The target is phosphoribosylglycinamide formyltransferase from Staphylococcus epidermidis.

Target sequence: MTNIAIFASGSGSNFENIVKHIQTGQLSGINVTALYTDNEGVPCIDRAKNLNIPIHINKPKDFSSKSLYEQHLLKLLSSEEVQWIVLAGYMRLVGQDLLQAYEGRILNIHPSLLPKFKGLDAIGQALESGDTVTGSTVHYVDSGMDTGEIIEQQQCDIKPDDTKEQLEDRVKHLEYELYPRVIAKIIK

Starting binder sequence: SLSEINEPLSPEILKLLEELAPVLKEYKKLMKAKDKDIERIMELHWEIAQYLAELGRLQKEIKKKSNPGRSDADVYKEAFNRMWKYGEIIMDNQ

The two are predicted to dock like this:
């Protein structure tokens, strides 16, 4: 049984999907100790409540430095014997305290075929690019922005008349297959 | 133009969008640069994320009728994407 923490800042759709894969037995040997979120009043909190997952709400603005914020998170992670951090819509750069403590044990998913369309609004960037394909990437987290070692990618079409919402949904649905598959491969 | 915003916005949302606009402008400028300032870009990444999360939360609370029958998470995501669009419109008019 491997303990993981899932970090999310907003919707929490990948968090919910991962937990449902665990609870239905499609993903075995994984225990989610808590949802870690940096925001109040966001839907990932409601998803965690509905799925009976413990919740840690810790706002970086309540700490005088990023290091103090991450030291607080490390105390919680250690008390829960968390072995892996899984980022699922976490909107913050992981800092040095987390990186050093969890070197090689932090995963992220990004909604593009990295190294294309790094940073915010990757769906919007893909729509404006003229490309006919995009996708999602699961990678290890390092000190850079979307630069860690790629583990697996999966692509989808960009259709000529796609709205941002339509492409976002298409990418999201492929992520629902991709992320649990990588977790099963890497964490176990 | 501001006329592309085809719905009334509360004073709280407008104030946050006006604050977001210069942050988006700097972010987009730095992302276009040949030699990217990654530390500054990641600071702006955090600031933009905070503005968009708050804007999405406010929009959901004020205008739930726009998506009857959809989950709160789906309404939040649509509100978030709409607020990104409006931030860009305001940025282009500053």
């Amino acid at each position: 049984m491997t303990n993981i923490a899932i970090f999310a800042s907003g919707s929490g759709s990948n968090f919910e999907n991962i937990v449902k894969h665990i609870q239905t037995g499609q993903l075995s040997g994984i225990n989610v100790t808590a949802l870690y979120t940096d925001n109040e009043g966001v839907p990932c909190i409601d998803r965690a409540k509905n799925l009976n997952i413990p919740i840690h709400i810790n706002k970086p603005k309540d700490f005088s430095s990023k290091s103090l914020y991450e030291q607080h998170l490390l105390k919680l992670l250690s008390s829960e014997e968390v072995q892996w951090i899984v980022l699922a819509g976490y909107m913050r750069l992981v800092g040095q305290d987390l990186l050093q403590a969890y070197e090689g044990r932090i995963l992220n998913i990004h909604p593009s075929l990295l190294p294309k369309f790094k940073g915010l609004d990757a769906i919007g960037q893909a729509l404006e690019s003229g490309d006919t394909v995009t996708g999602s990437t699961v990678h290890y987290v390092d000190s850079g922005m979307d630069t860690g070692e790629i583990i697996e990618q999966q692509q989808c079409d960009i259709k000529p008349d796609d709205t941002k919402e339509q492409l976002e949904d298409r990418v999201k649905h492929l992520e629902y297959e991709l992320y649990p598959r990588v977790i099963a491969k890497i964490i176990k | 133009s501001l006329s592309e915003i085809n719905e009334p916005l509360s004073p709280e949302i407008l104030k946050l969008l006006e604050e977001l606009a210069p942050v988006l402008k700097e972010y987009k400028k730095l992302m276009k640069a040949k030699d990217k300032d990654i530390e500054r870009i990641m600071e702006l990444h955090w600031e933009i994320a905070q503005y968009l999360a708050e804007l999405g939360r406010l929009q959901k609370e004020i205008k739930k009728k726009s998506n009857p029958g959809r989950s709160d998470a789906d309404v939040y995501k649509e509100a978030f994407n709409r607020m990104w669009k409006y931030g860009e419109i305001i940025m282009d008019n500053q």

Nothing here was measured experimentally: the structures and the effects on binding are all computational predictions.

With H to Y at position 45, A to G at position 73 and W to R at position 84 applied to the starting binder, predicted binding was greatly reduced. Originally, binder H45 and W84 lay against target L120, W84 also hydrogen-bonded to target D121, and A73 touched target P43. The mutant could not be placed reliably on the target. Disturbed packing around L120 was a plausible cause, though no mutation was isolated. The starting design remained the baseline.

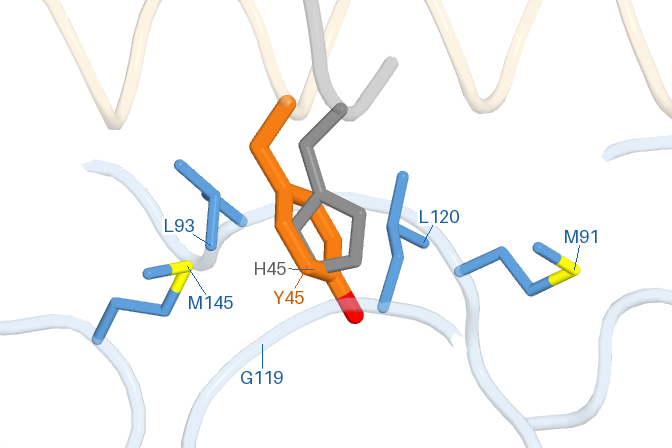
H to Y at binder position 45, with the old side chain gray, the new one orange, and target M91, L93, G119, L120 and M145 blue. Throughout, dashed lines are the polar contacts of just the one model drawn; the discussion ignores those that don't recur across predictions.

Incorporating Y to S at position 27, W to Y at position 46 and Y to L at position 76 was predicted to reduce affinity sharply. Binder Y27 had rested on target L120 and hydrogen-bonded to its backbone, W46 had met target R92, and Y76 had covered target G10, V42 and P43. Shrinking these aromatic residues probably removed useful surface, but there was no dependable model to show it.

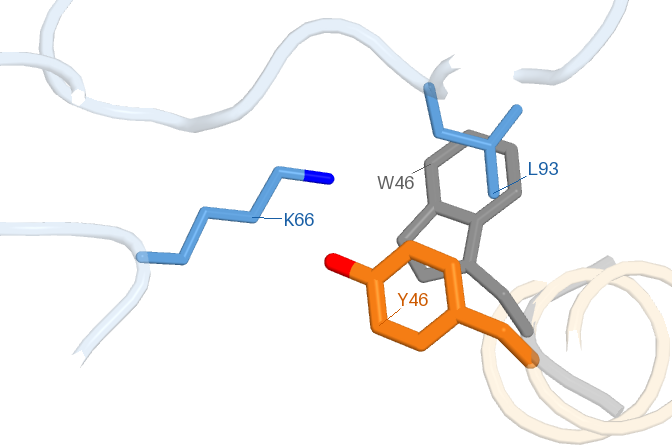
W to Y at binder position 46 near target K66 and L93, with the old binder laid onto the new pose.

The pair I to Y at position 41 and E to R at position 78 was expected to weaken binding severely. Binder I41 had sat against target M145, whereas E78 had no lasting partner. No convincing complex emerged. A bulky tyrosine may have fitted poorly beside the methionine, although the charge reversal could also have contributed.

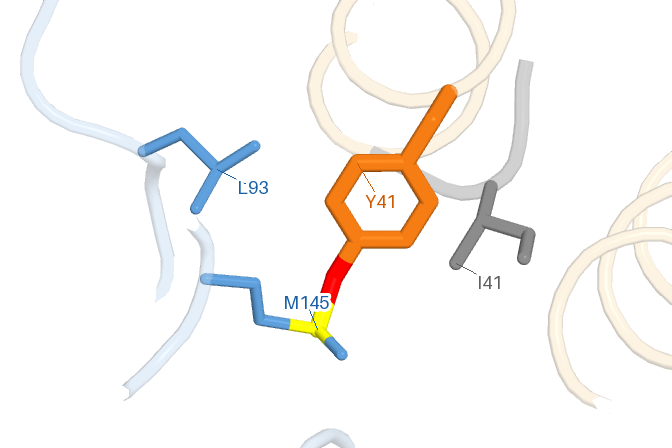
I to Y at binder position 41, with target L93 and M145.

With Q to E at position 59 and K to R at position 77 applied, predicted binding was enhanced, and this mutant became the baseline. Position 59 made no steady target contact in either form. In the binder's third helix, K77 had simply leaned on target E168; R77 kept that contact and formed salt bridges with target E168 and D169. Arginine's broad guanidinium group can span neighboring carboxylates, which likely explained the gain.

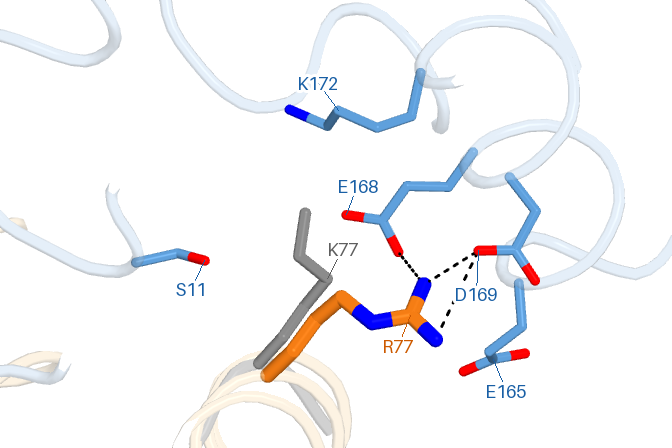
K to R at binder position 77, with target E165, E168, D169 and K172.

Incorporating R to N at position 77 reduced the computed affinity. The shorter, neutral asparagine hydrogen-bonded to target E168 but could not form the salt bridges. This lone mutation supported the idea that the acidic patch favors a long, positive side chain, and R77 stayed.

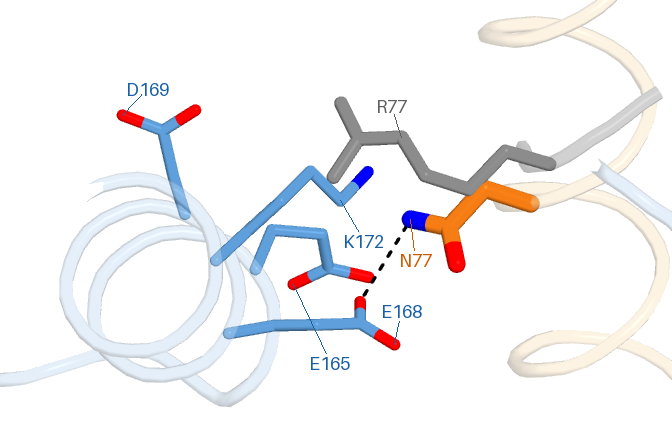
R to N at binder position 77, beside target E165, E168, D169 and K172.

Combining Y to K at position 27, A to H at position 53 and Y to I at position 76 was expected to weaken binding greatly. The binder lost the tyrosine rings that had met target L120, V42 and P43, while A53, which had only grazed target N39, grew much larger. As before when both tyrosines were replaced, no trustworthy pose resulted, suggesting that at least one mattered.

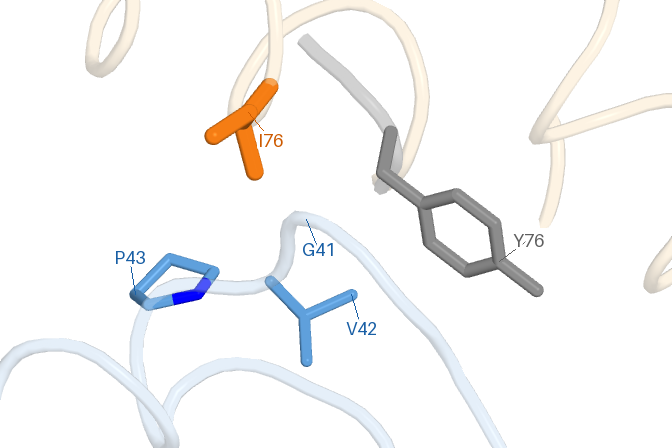
Y to I at binder position 76 near target G41, V42 and P43, with the old binder laid onto the new pose.

With K to Y at position 60 applied, predicted binding was greatly enhanced. In the binder's second helix, K60 had just brushed target G41, whereas Y60 settled against target P43. Aromatic faces stack well on proline rings, a likely advantage over flexible lysine. Elsewhere, binder H45 gained contact with target L93 and M145, and W46 with target P60. Y60 was carried forward.

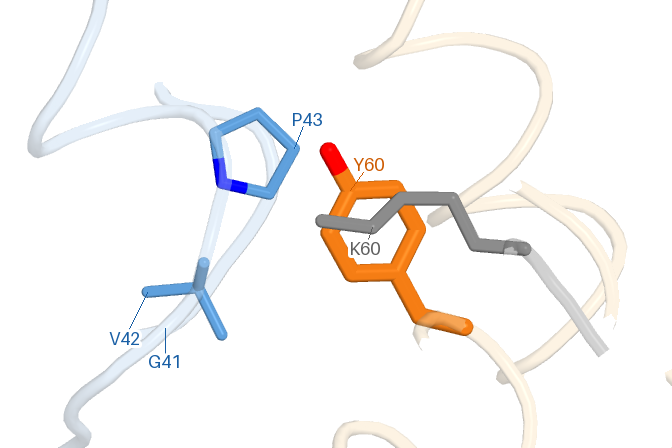
K to Y at binder position 60, with target G41, V42 and P43.

Incorporating N to D at position 6, A to P at position 53 and A to G at position 73 hardly altered the predicted affinity. Binder position 6, in a loop, remained unengaged. P53 traded a backbone hydrogen bond to target N39 for packing against target M91, and the G73 backbone hydrogen-bonded to target S11. Proline and glycine both tend to destabilize helices, which may have offset the new contacts. The baseline was kept.

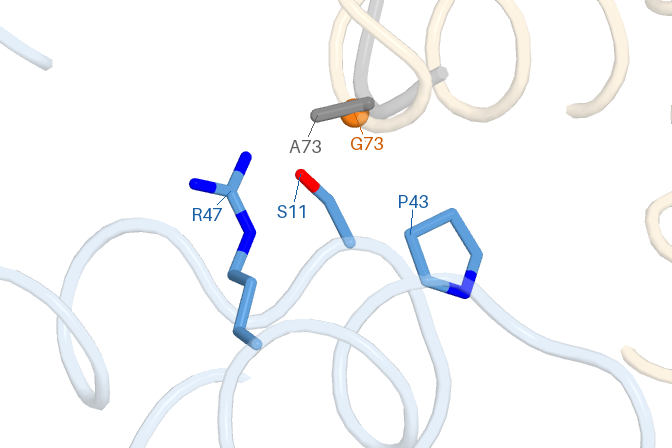
A to G at binder position 73, with target S11, P43 and R47.

The pair H to F at position 45 and I to S at position 48 was expected to weaken binding drastically. Binder H45 had nestled among target L93, L120 and M145, with I48 also against L120. The mutant had no reliable bound structure. Small, polar serine probably left the leucine poorly covered, though phenylalanine may also have been a poor substitute for histidine.

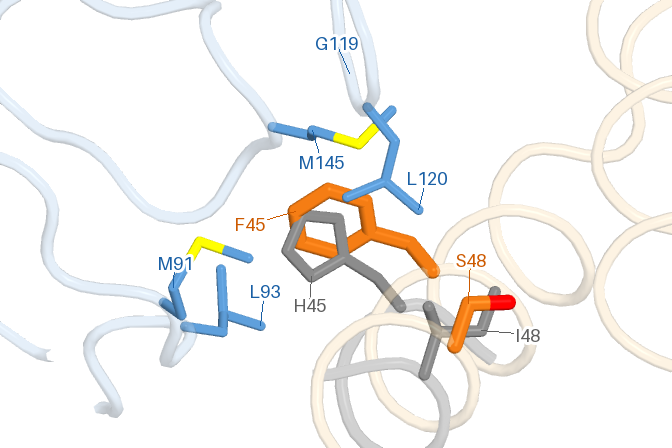
H to F at binder position 45 and I to S at position 48, with target M91, L93, L120 and M145.

With Q to D at position 50, A to L at position 53 and E to Q at position 61 applied, modelled binding was slightly enhanced, and all three entered the baseline. Binder D50 turned a hydrogen bond with target R92 into a salt bridge. L53 gave up the backbone bond to target N39 but reached target S9 and M91, and Q61 gained a hydrogen bond to the backbone of target G41. Any of these second-helix changes could have supplied the small gain.

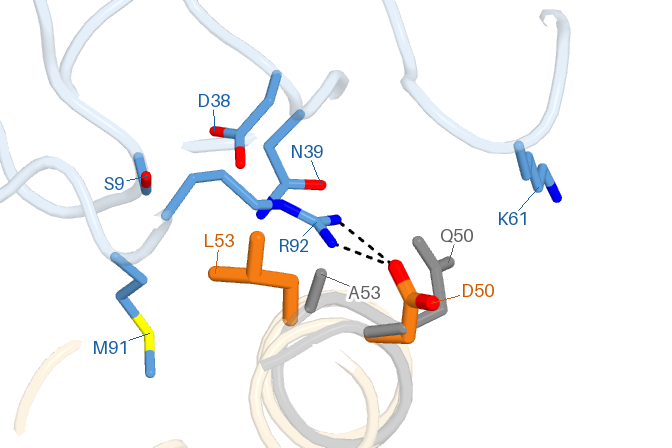
A to L at binder position 53 and Q to D at position 50, with target S9, N39, M91 and R92.

Incorporating D to E at position 50, L to V at position 52 and L to F at position 53 was predicted to reduce affinity. Binder E50 kept the salt bridge to target R92, and F53 spread across target S9, D38, N39, M91 and R92. However, the shorter V52 scarcely reached target M91, and binder A49 lost its hold on that residue. Looser packing around the methionine may have outweighed the ring's wider reach.

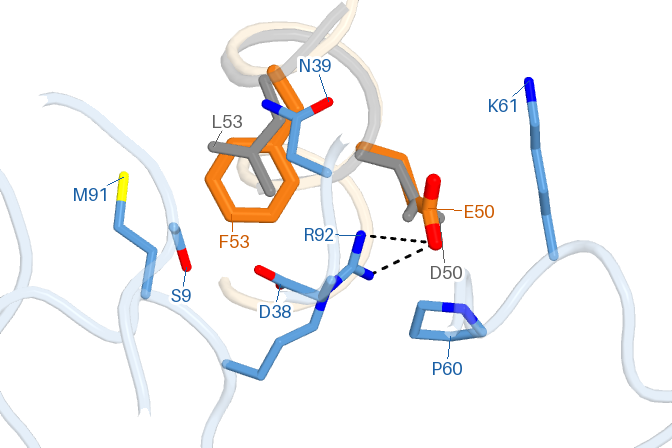
L to F at binder position 53 and D to E at position 50, with target S9, D38, N39, M91 and R92.

On its own, A to G at position 73 was expected to leave binding much as it was. Both residues only skimmed target S11, P43 and R47, so the methyl group apparently added little to this interface. The baseline retained alanine.

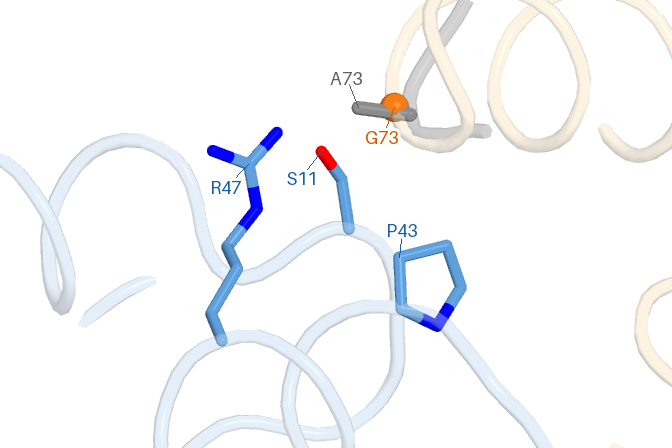
A to G at binder position 73, beside target S11, P43 and R47.

With Q to S at position 61 and E to H at position 78 applied, predicted binding was maintained. Binder S61 lost the hydrogen bond to target G41, while H78 found a new contact with target E165. These effects may have cancelled or both been minor, and neither mutation was kept.

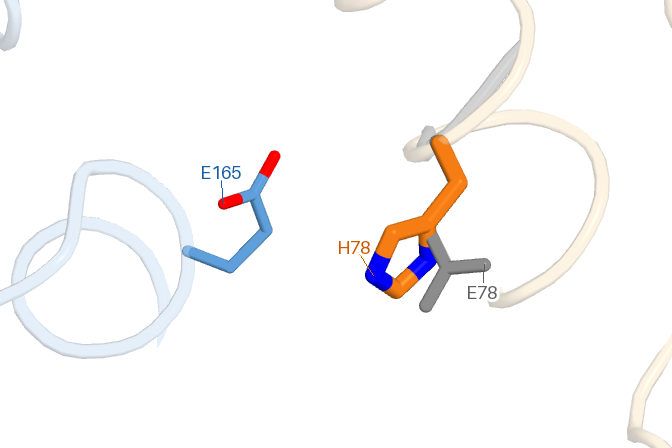
E to H at binder position 78, with target E165.

Incorporating W to D at position 46, A to G at position 73 and K to R at position 85 did not appreciably alter the computed affinity. Binder W46 had lain across target P60, K66, Y69 and R92. The aspartate instead formed a salt bridge with target K66, touched target R92 and L93, and hydrogen-bonded to the L93 backbone. Binder G73 stayed marginal and R85 unengaged, so polar bonding seemingly compensated for lost aromatic packing. The baseline stood.

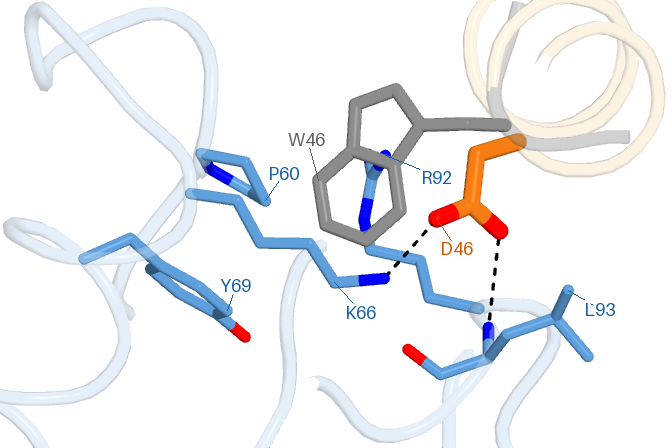
W to D at binder position 46, with target P60, K66, Y69, R92 and L93.

Combining R to E at position 57, Y to T at position 60 and E to N at position 88 was expected to weaken binding slightly. Binder R57 had rested on target E40 and V42; E57 put a negative charge beside E40. T60 lost the tyrosine's contacts with target V42 and P43. Binder N88, however, removed a like-charge pairing with target D121, perhaps softening the loss.

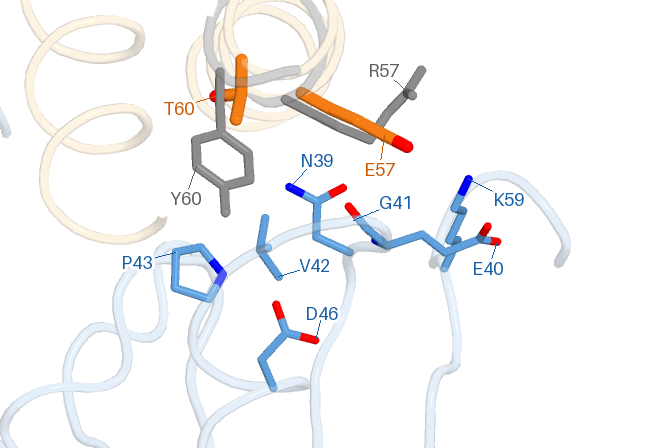
R to E at binder position 57 and Y to T at position 60, with target E40, G41, V42 and P43.

With M to K at position 42 and L to P at position 53 applied, predicted binding was slightly reduced. Binder K42 still met target L93 and exchanged contact with target G144 for a hydrogen bond to the backbone of target S143. P53 held target M91 but lost target S9, and binder R57 slipped off target E40 and V42. Poorer packing or a charge beside a nonpolar patch may have been responsible, and neither mutation was kept.

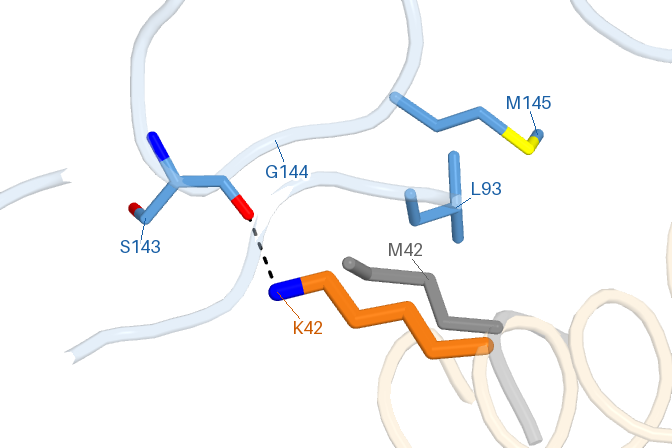
M to K at binder position 42, with target L93, S143, G144 and M145.

The best design overall carried Q to D at position 50, A to L at position 53, Q to E at position 59, K to Y at position 60, E to Q at position 61 and K to R at position 77. It was predicted to bind far better than the start, with a confidently modelled interface.

Final binder sequence: SLSEINEPLSPEILKLLEELAPVLKEYKKLMKAKDKDIERIMELHWEIADYLLELGRLEYQIKKKSNPGRSDADVYREAFNRMWKYGEIIMDNQ

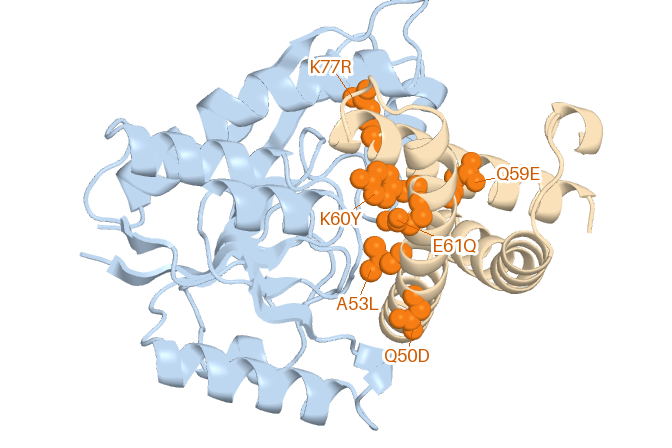
The whole final complex, with the target pale blue, the binder pale orange and the side chains that differ from the start as orange spheres.

For this target, the predictions most clearly favored tyrosine at binder position 60, against target P43, and arginine at position 77, facing target E168 and D169. Grouped mutations more tentatively supported an acid at binder position 50 for target R92, and leucines at positions 52 and 53 for target M91. They also favored keeping binder Y27, I41, H45, I48 and W84 around the nonpolar patch of target L93, L120 and M145, and binder Y76 over target V42 and P43.

Binder positions 61 and 73 appeared forgiving, and position 46 accepted tryptophan or aspartate. The predictions argued against a short, neutral residue at position 77 and, with less certainty about individual causes, against an acid facing target E40, larger rings at binder positions 41, 45 and 53, and small or charged replacements for the side chains covering target L120.